# Minibinder mutations against a sugar diacid recognition domain

The target is a sugar diacid recognition domain-containing protein from Enterobacterales.

Target sequence: MIITTALANEIVARAMAIIHHNVNVIDHHGQIIASGERHRIGEQHEVAREVIRTGKRICINNAAEAARFHNVHPGITHPIIYDDRVVMLVGISGDPAALSRYAELSVLTAELLVRPALEMRET

Starting binder: DDDDDDDDDDEDEDEEEEEDEEFMRSLIDAFFERFELVVERIDNGDDDFDEDEIRNVYDKAARRHRRRTMRKLEERKEERRR

Computed backbone of the complex, before any changes:
Amino acid sequence: MIITTALANEIVARAMAIIHHNVNVIDHHGQIIASGERHRIGEQHEVAREVIRTGKRICINNAAEAARFHNVHPGITHPIIYDDRVVMLVGISGDPAALSRYAELSVLTAELLVRPALEMRET
Amino acid sequence: DDDDDDDDDDEDEDEEEEEDEEFMRSLIDAFFERFELVVERIDNGDDDFDEDEIRNVYDKAARRHRRRTMRKLEERKEERRR
Repeated sequence: MIITTALANEIVARAMAIIHHNVNVIDHHGQIIASGERHRIGEQHEVAREVIRTGKRICINNAAEAARFHNVHPGITHPIIYDDRVVMLVGISGDPAALSRYAELSVLTAELLVRPALEMRET
Repeated sequence: DDDDDDDDDDEDEDEEEEEDEEFMRSLIDAFFERFELVVERIDNGDDDFDEDEIRNVYDKAARRHRRRTMRKLEERKEERRR
């Protein structure tokens, strides 16, 4: 287990209270494990699967681009990389151009929280 | 395999889990305090931030936690010595 559900929920709750955009935390299998849209927890996130494959973030700029995927909204999906592997993803819904700074901050914050959590779980 | 499992070092494992949880809560709080300050700057049009500003939060929290952990170890040693 790379990241606990409790940490994922905390990241979502705290970030959303500040930036006021929906946040998803997605595991390395592409499953949403925490979200401001609670009904989506447990769903596979198609954009996240592509980010896992390439290791590179994806921006969905509008509804037309989002329509290429099942149940995906405009936004940014960004990987958290540890030991050359995607261990988690952070997704933020909204216009990627407006979200760029929030996404940078959110990703850095998540990365710096996830690394010590992973190192503590190492035996 | 004898009394170390039940005395000093057995409680060290439980203490480590509590300290790890305490550290993660402290770290989460510290990062999101800084996160909010940076977002306010972004929202007010000052949208530059230095990644080191964020990374420094980790270092400060880690130093604080290490000091707390060392204090607890010293207190436990004092209890055993009486």

All structures and binding changes described here are computational predictions, not laboratory measurements.

## The face around target Ile11 and Ile18

E36R + A62K leaves predicted binding essentially unchanged. Binder Arg36 rests against target Ile18 as the glutamate did, probably through the aliphatic stem they share, and position 62 makes no lasting contact as either residue. The starting design remains the current lead.

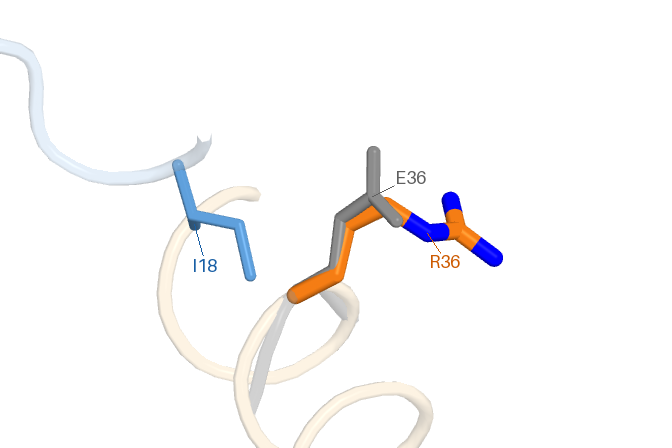
E36R beside target Ile18, with the old side chain in gray, the new one in orange and target residues in blue. Throughout, dashed lines are the polar contacts of just the one model drawn; the text counts only contacts that most of the models share.

With I28Y + F32L + D43S, predicted binding is much weaker. In the current lead, Ile28 lies against target Leu7, Glu10 and Leu113, Phe32 covers target Ile11, Arg14, Ala15 and Thr109, and Asp43 hydrogen-bonds to target Tyr102. The mutant cannot be placed reliably, so the loss cannot be traced to any one contact.

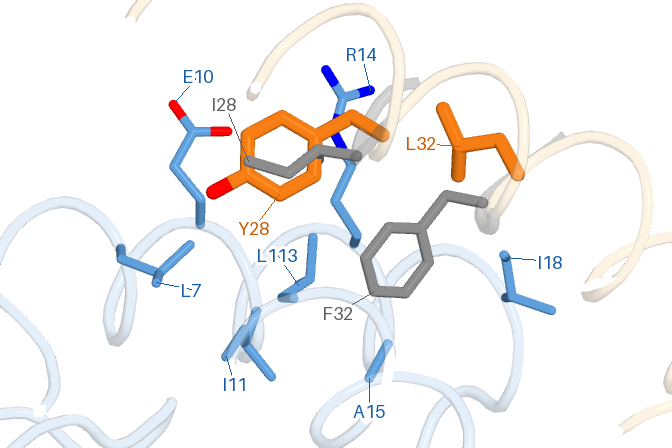
I28Y and F32L with target Leu7, Ile11, Arg14 and Leu113.

F23H + F32D also gives much weaker predicted binding. Binder Phe23 had packed against target Met120, and again no dependable complex emerges. Putting a carboxylate on the largely nonpolar site of binder Phe32 is plausibly costly, although the histidine may contribute.

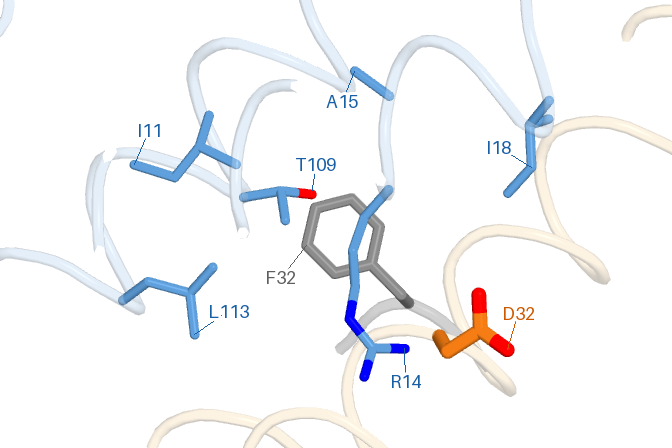
F32D among target Ile11, Arg14, Ala15 and Thr109.

## The patches around target Met120 and Leu108

D20F + E51L strengthens predicted binding. Where binder Asp20 reached only target Met120, Phe20 also packs against Ala117 and Arg121. Binder Leu51 keeps the contact with target Leu108 and adds Glu104, while binder Glu17 gains a salt bridge to target Arg121. Both mutations exchange an acid for a nonpolar group, which probably covers these surfaces better, but their shares cannot be separated. This design becomes the current lead.

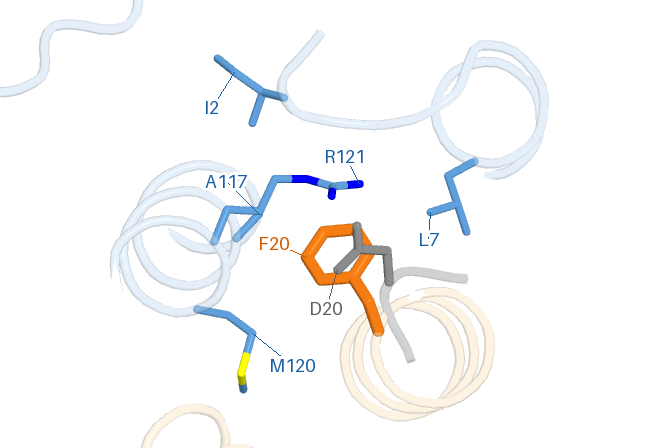
D20F near target Ala117, Met120 and Arg121, with the old binder laid onto the new pose.

Predicted binding is weaker for D6P + Y58Q. In the current lead, Tyr58 packs against target Leu108, Thr109 and Leu112 and hydrogen-bonds to Thr109; glutamine retains only Leu112. Losing the ring and its hydroxyl is a likely cause. Binder position 6 stays off the interface, though proline could disturb its helix.

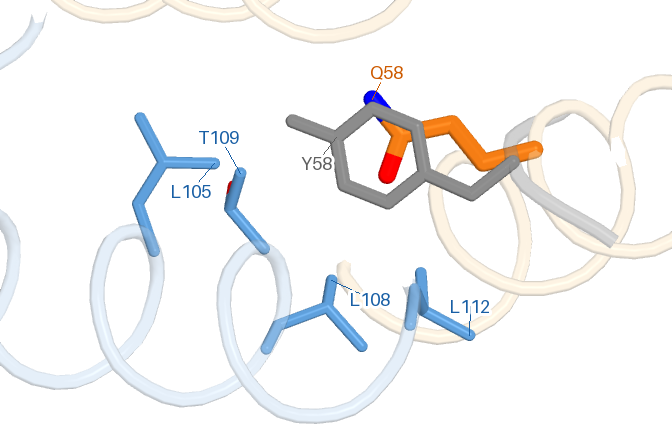
Y58Q opposite target Leu108, Thr109 and Leu112.

E17D + F49Y + L51S is predicted to bind much more weakly. The shorter binder Asp17 loses the salt bridge to target Arg121, and Ser51 only grazes target Leu108. In the binder's loop, Tyr49 gives up the packing and backbone hydrogen bond that Phe49 made with target Arg101. Even chemically similar replacements can thus accompany lost contacts.

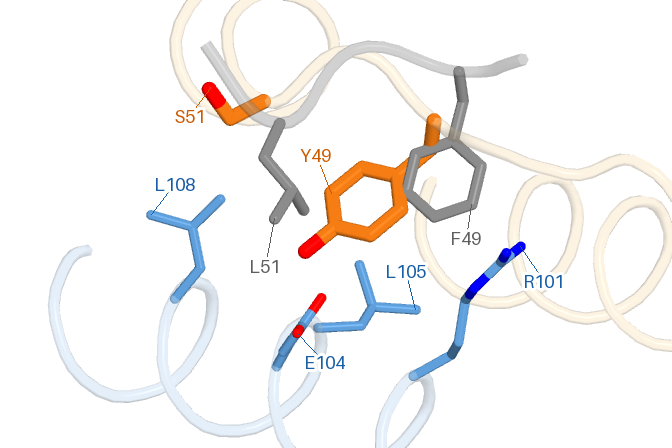
F49Y and L51S with target Arg101, Glu104, Leu105 and Leu108.

For E17R + F49V + Y58Q, predicted binding is again much weaker. Binder Arg17 cannot pair with the like-charged target Arg121, Val49 scarcely reaches target Arg101, and Gln58 once more holds only target Leu112. The drop exceeds that of the earlier Y58Q design, suggesting an added cost at position 17, 49 or both.

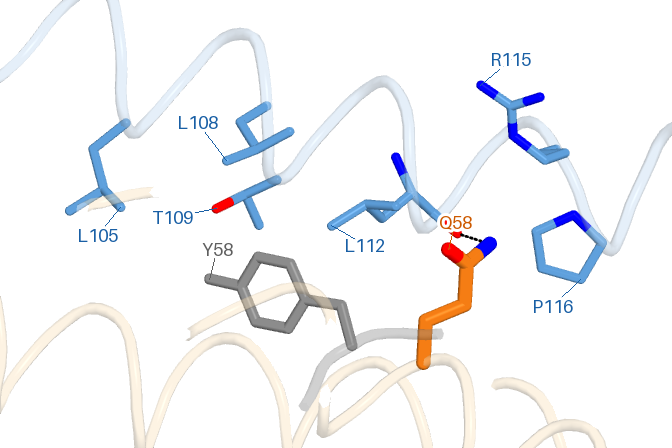
Y58Q near target Leu105, Leu108, Thr109 and Leu112.

F20S + R55L sharply weakens predicted binding. Binder Leu55 preserves the arginine's packing against target Leu108 and Leu112 and removes a positive charge near target Arg115. Binder Ser20, however, merely brushes target Met120, and the Glu17 salt bridge disappears. The contacts point toward the missing ring, although neither mutation is tested alone.

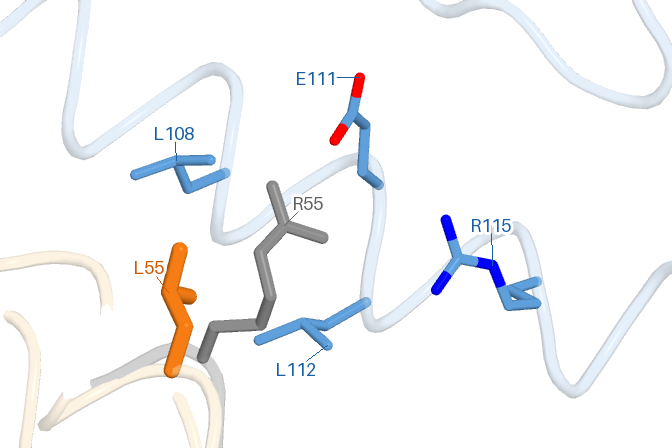
R55L beside target Leu108, Leu112 and Arg115.

Much weaker predicted binding also follows E17D + L27N + T69L. Binder Leu27 had covered target Leu113 and Pro116, a nonpolar surface that probably suits asparagine poorly, and Asn27 keeps only a marginal contact with Leu113. Binder Asp17 again misses target Arg121, and Leu69 has less hold on target Met120 than the threonine had.

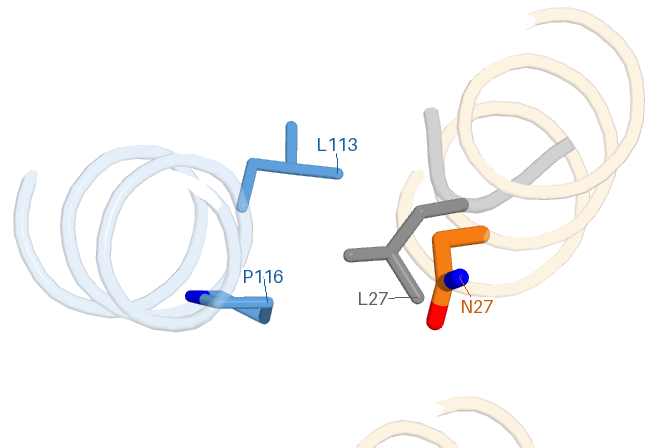
L27N facing target Leu113 and Pro116.

## The strip from target Arg101 to Leu113

F31V + I42M yields weaker predicted binding. Binder Phe31 spans target Thr109, Leu112 and Leu113, whereas valine reaches only Thr109. Binder Met42 keeps the isoleucine's contacts with target Arg101 and Tyr102, so reduced coverage at position 31 is the likelier explanation.

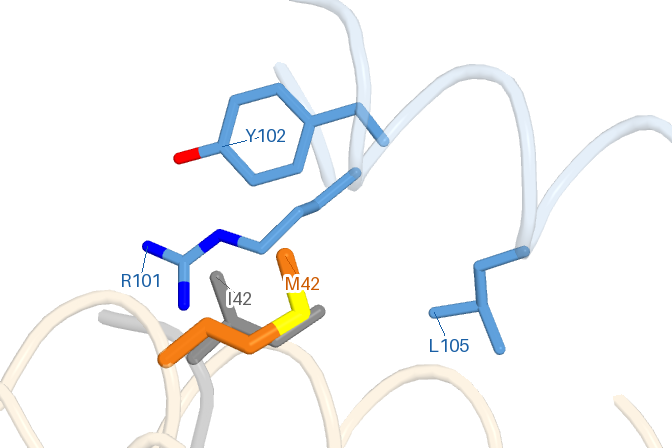
I42M with target Arg101, Tyr102 and Leu105.

Predicted binding is far weaker with I28L + D43S + L51E. Binder Leu28 stays on target Leu113 but trades Ile11 for Leu7 and Glu10. Binder Ser43 loses the hydrogen bond to target Tyr102. Restoring binder Glu51 removes packing against target Glu104, perhaps because the two acids repel.

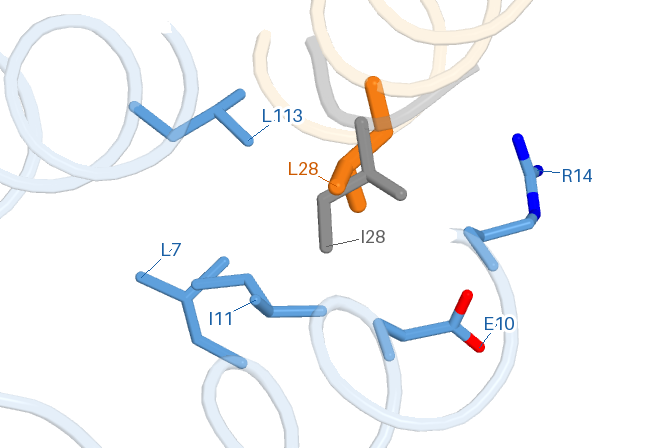
I28L among target Leu7, Glu10, Ile11 and Leu113.

L27F + F31Y + V38W leads to much weaker predicted binding. Binder Phe27 exchanges target Pro116 for Leu112, Tyr31 gains a hydrogen bond to target Thr109 but leaves Leu113, and Trp38 contacts only target Leu105, as valine did. Contacts with target Arg121 also vanish, so the combined bulk may shift how the binder sits.

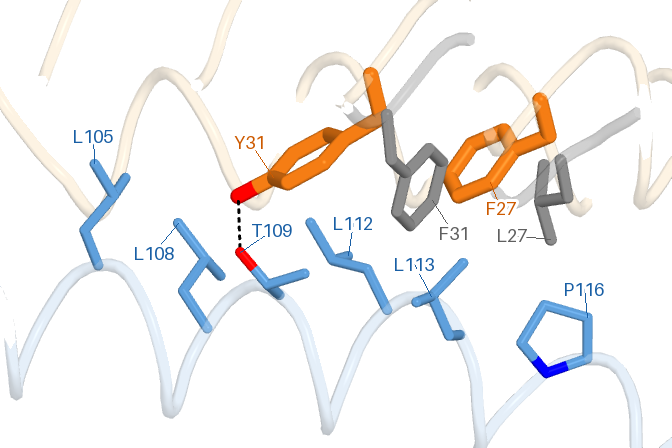
F31Y and L27F against target Thr109, Leu112, Leu113 and Pro116.

The F23V + I42E + I54A design has far weaker predicted binding. Binder Glu42 forms a salt bridge with target Arg101 but leaves Tyr102. Binder Val23 no longer reaches target Pro116, and Ala54 loses target Leu105 and Leu108. The new charge pair apparently cannot offset the lost packing.

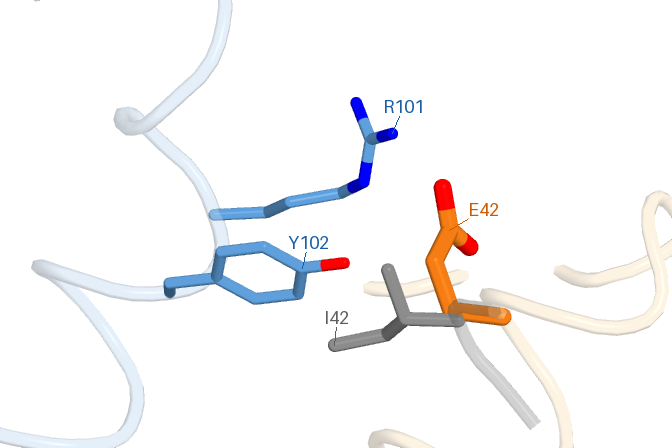
I42E beside target Arg101 and Tyr102.

With F23A + F31W + E36M, predicted binding is likewise much weaker. Binder Ala23 loses target Pro116, while Met36 stays on target Ile18. Binder Trp31 adds target Leu105, Leu108 and a hydrogen bond to Thr109, but gives up Leu113. Binder Phe32 and Phe35 both lose target Thr109, suggesting that the indole displaces its neighbors.

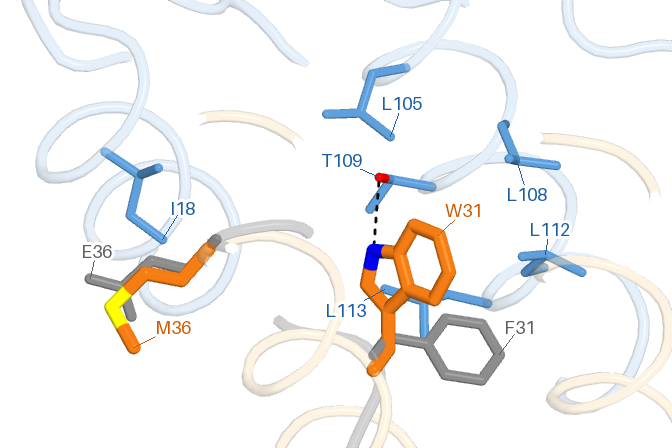
F31W and E36M with target Ile18, Leu108, Thr109 and Leu112.

R25I + I28W + I42T weakens predicted binding severely. Isoleucine cannot reproduce the salt bridge from binder Arg25 to target Glu10, and tryptophan may be too large for the site of binder Ile28, between target Ile11 and Leu113. Threonine offers target Tyr102 less nonpolar surface. These explanations are tentative, because the complex has no trustworthy pose.

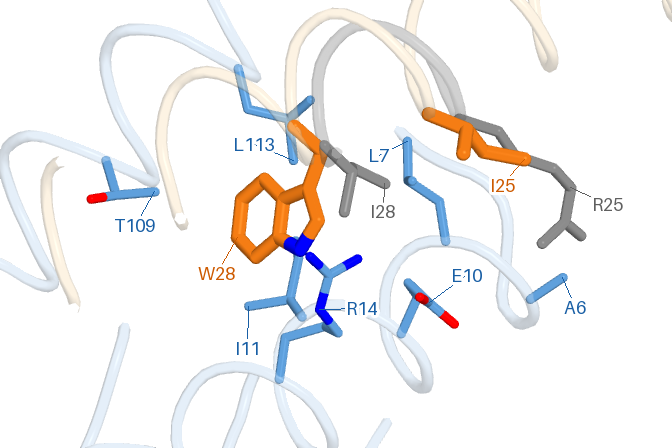
I28W and R25I near target Leu7, Glu10, Ile11 and Leu113.

For A30E + V38T + I42F, predicted binding is stronger. Binder position 30 remains off the interface, Thr38 keeps the contact with target Leu105, and Phe42 retains target Arg101 and Tyr102. Nearby, binder Asp48 gains a salt bridge to target Arg101, and Phe49 adds target Leu105. A ring may fit the flat arginine and tyrosine side chains well, but the mutated residues' unchanged partners do not establish the cause. This design becomes the current lead.

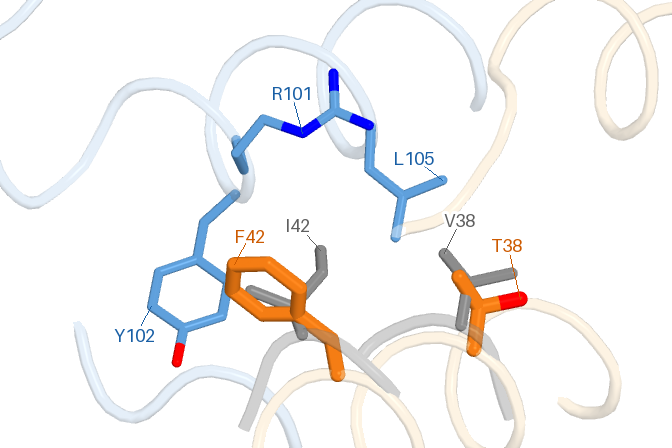
I42F and V38T with target Arg101, Tyr102 and Leu105.

## What the target asks of a binder

The best design overall carries D20F + A30E + V38T + I42F + E51L. It has a confidently modelled interface and much stronger predicted binding than the start.

Final binder: DDDDDDDDDDEDEDEEEEEFEEFMRSLIDEFFERFELTVERFDNGDDDFDLDEIRNVYDKAARRHRRRTMRKLEERKEERRR

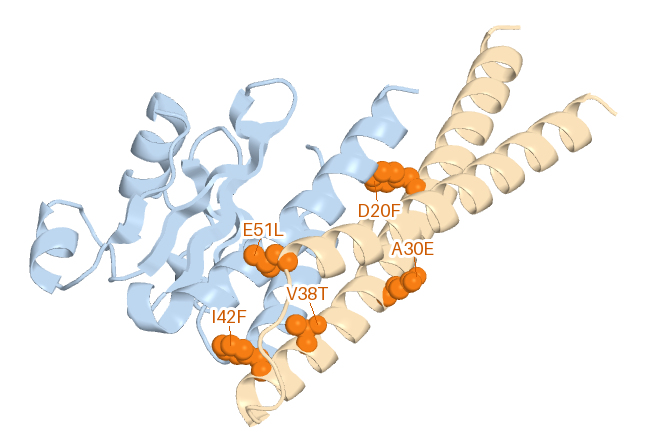
The final complex, with the target in pale blue, the binder in pale orange and side chains that differ from the start as orange spheres.

The predictions favor continuous nonpolar coverage of the target's helices, although every preference is inferred from combined mutations. Binder Leu27, Ile28, Phe31, Phe32 and Phe35 form the center, over target Ile11, Ile18, Leu105, Thr109 and Leu113. Phenylalanines at binder positions 20 and 23 cover the Met120 end of the target, and those at 42 and 49 cover the Arg101 end. On the second binder helix, aliphatic Leu51 and Ile54 and aromatic Tyr58 gather around target Leu108.

Polar contacts border this surface: binder Glu17, Asp29 and Asp48 pair with target Arg121, Arg14 and Arg101, respectively, and binder Asp43 hydrogen-bonds to target Tyr102. Binder positions 30, 36 and 62 appear able to accept charge, and 38 accepts a small threonine.

The predictions disfavor small or polar replacements for the main packing residues, larger aromatics at binder positions 27, 28, 31 and 38, and shortening or reversing the charge of binder Glu17. They also weigh against gaining a hydrogen bond or salt bridge at the expense of existing packing.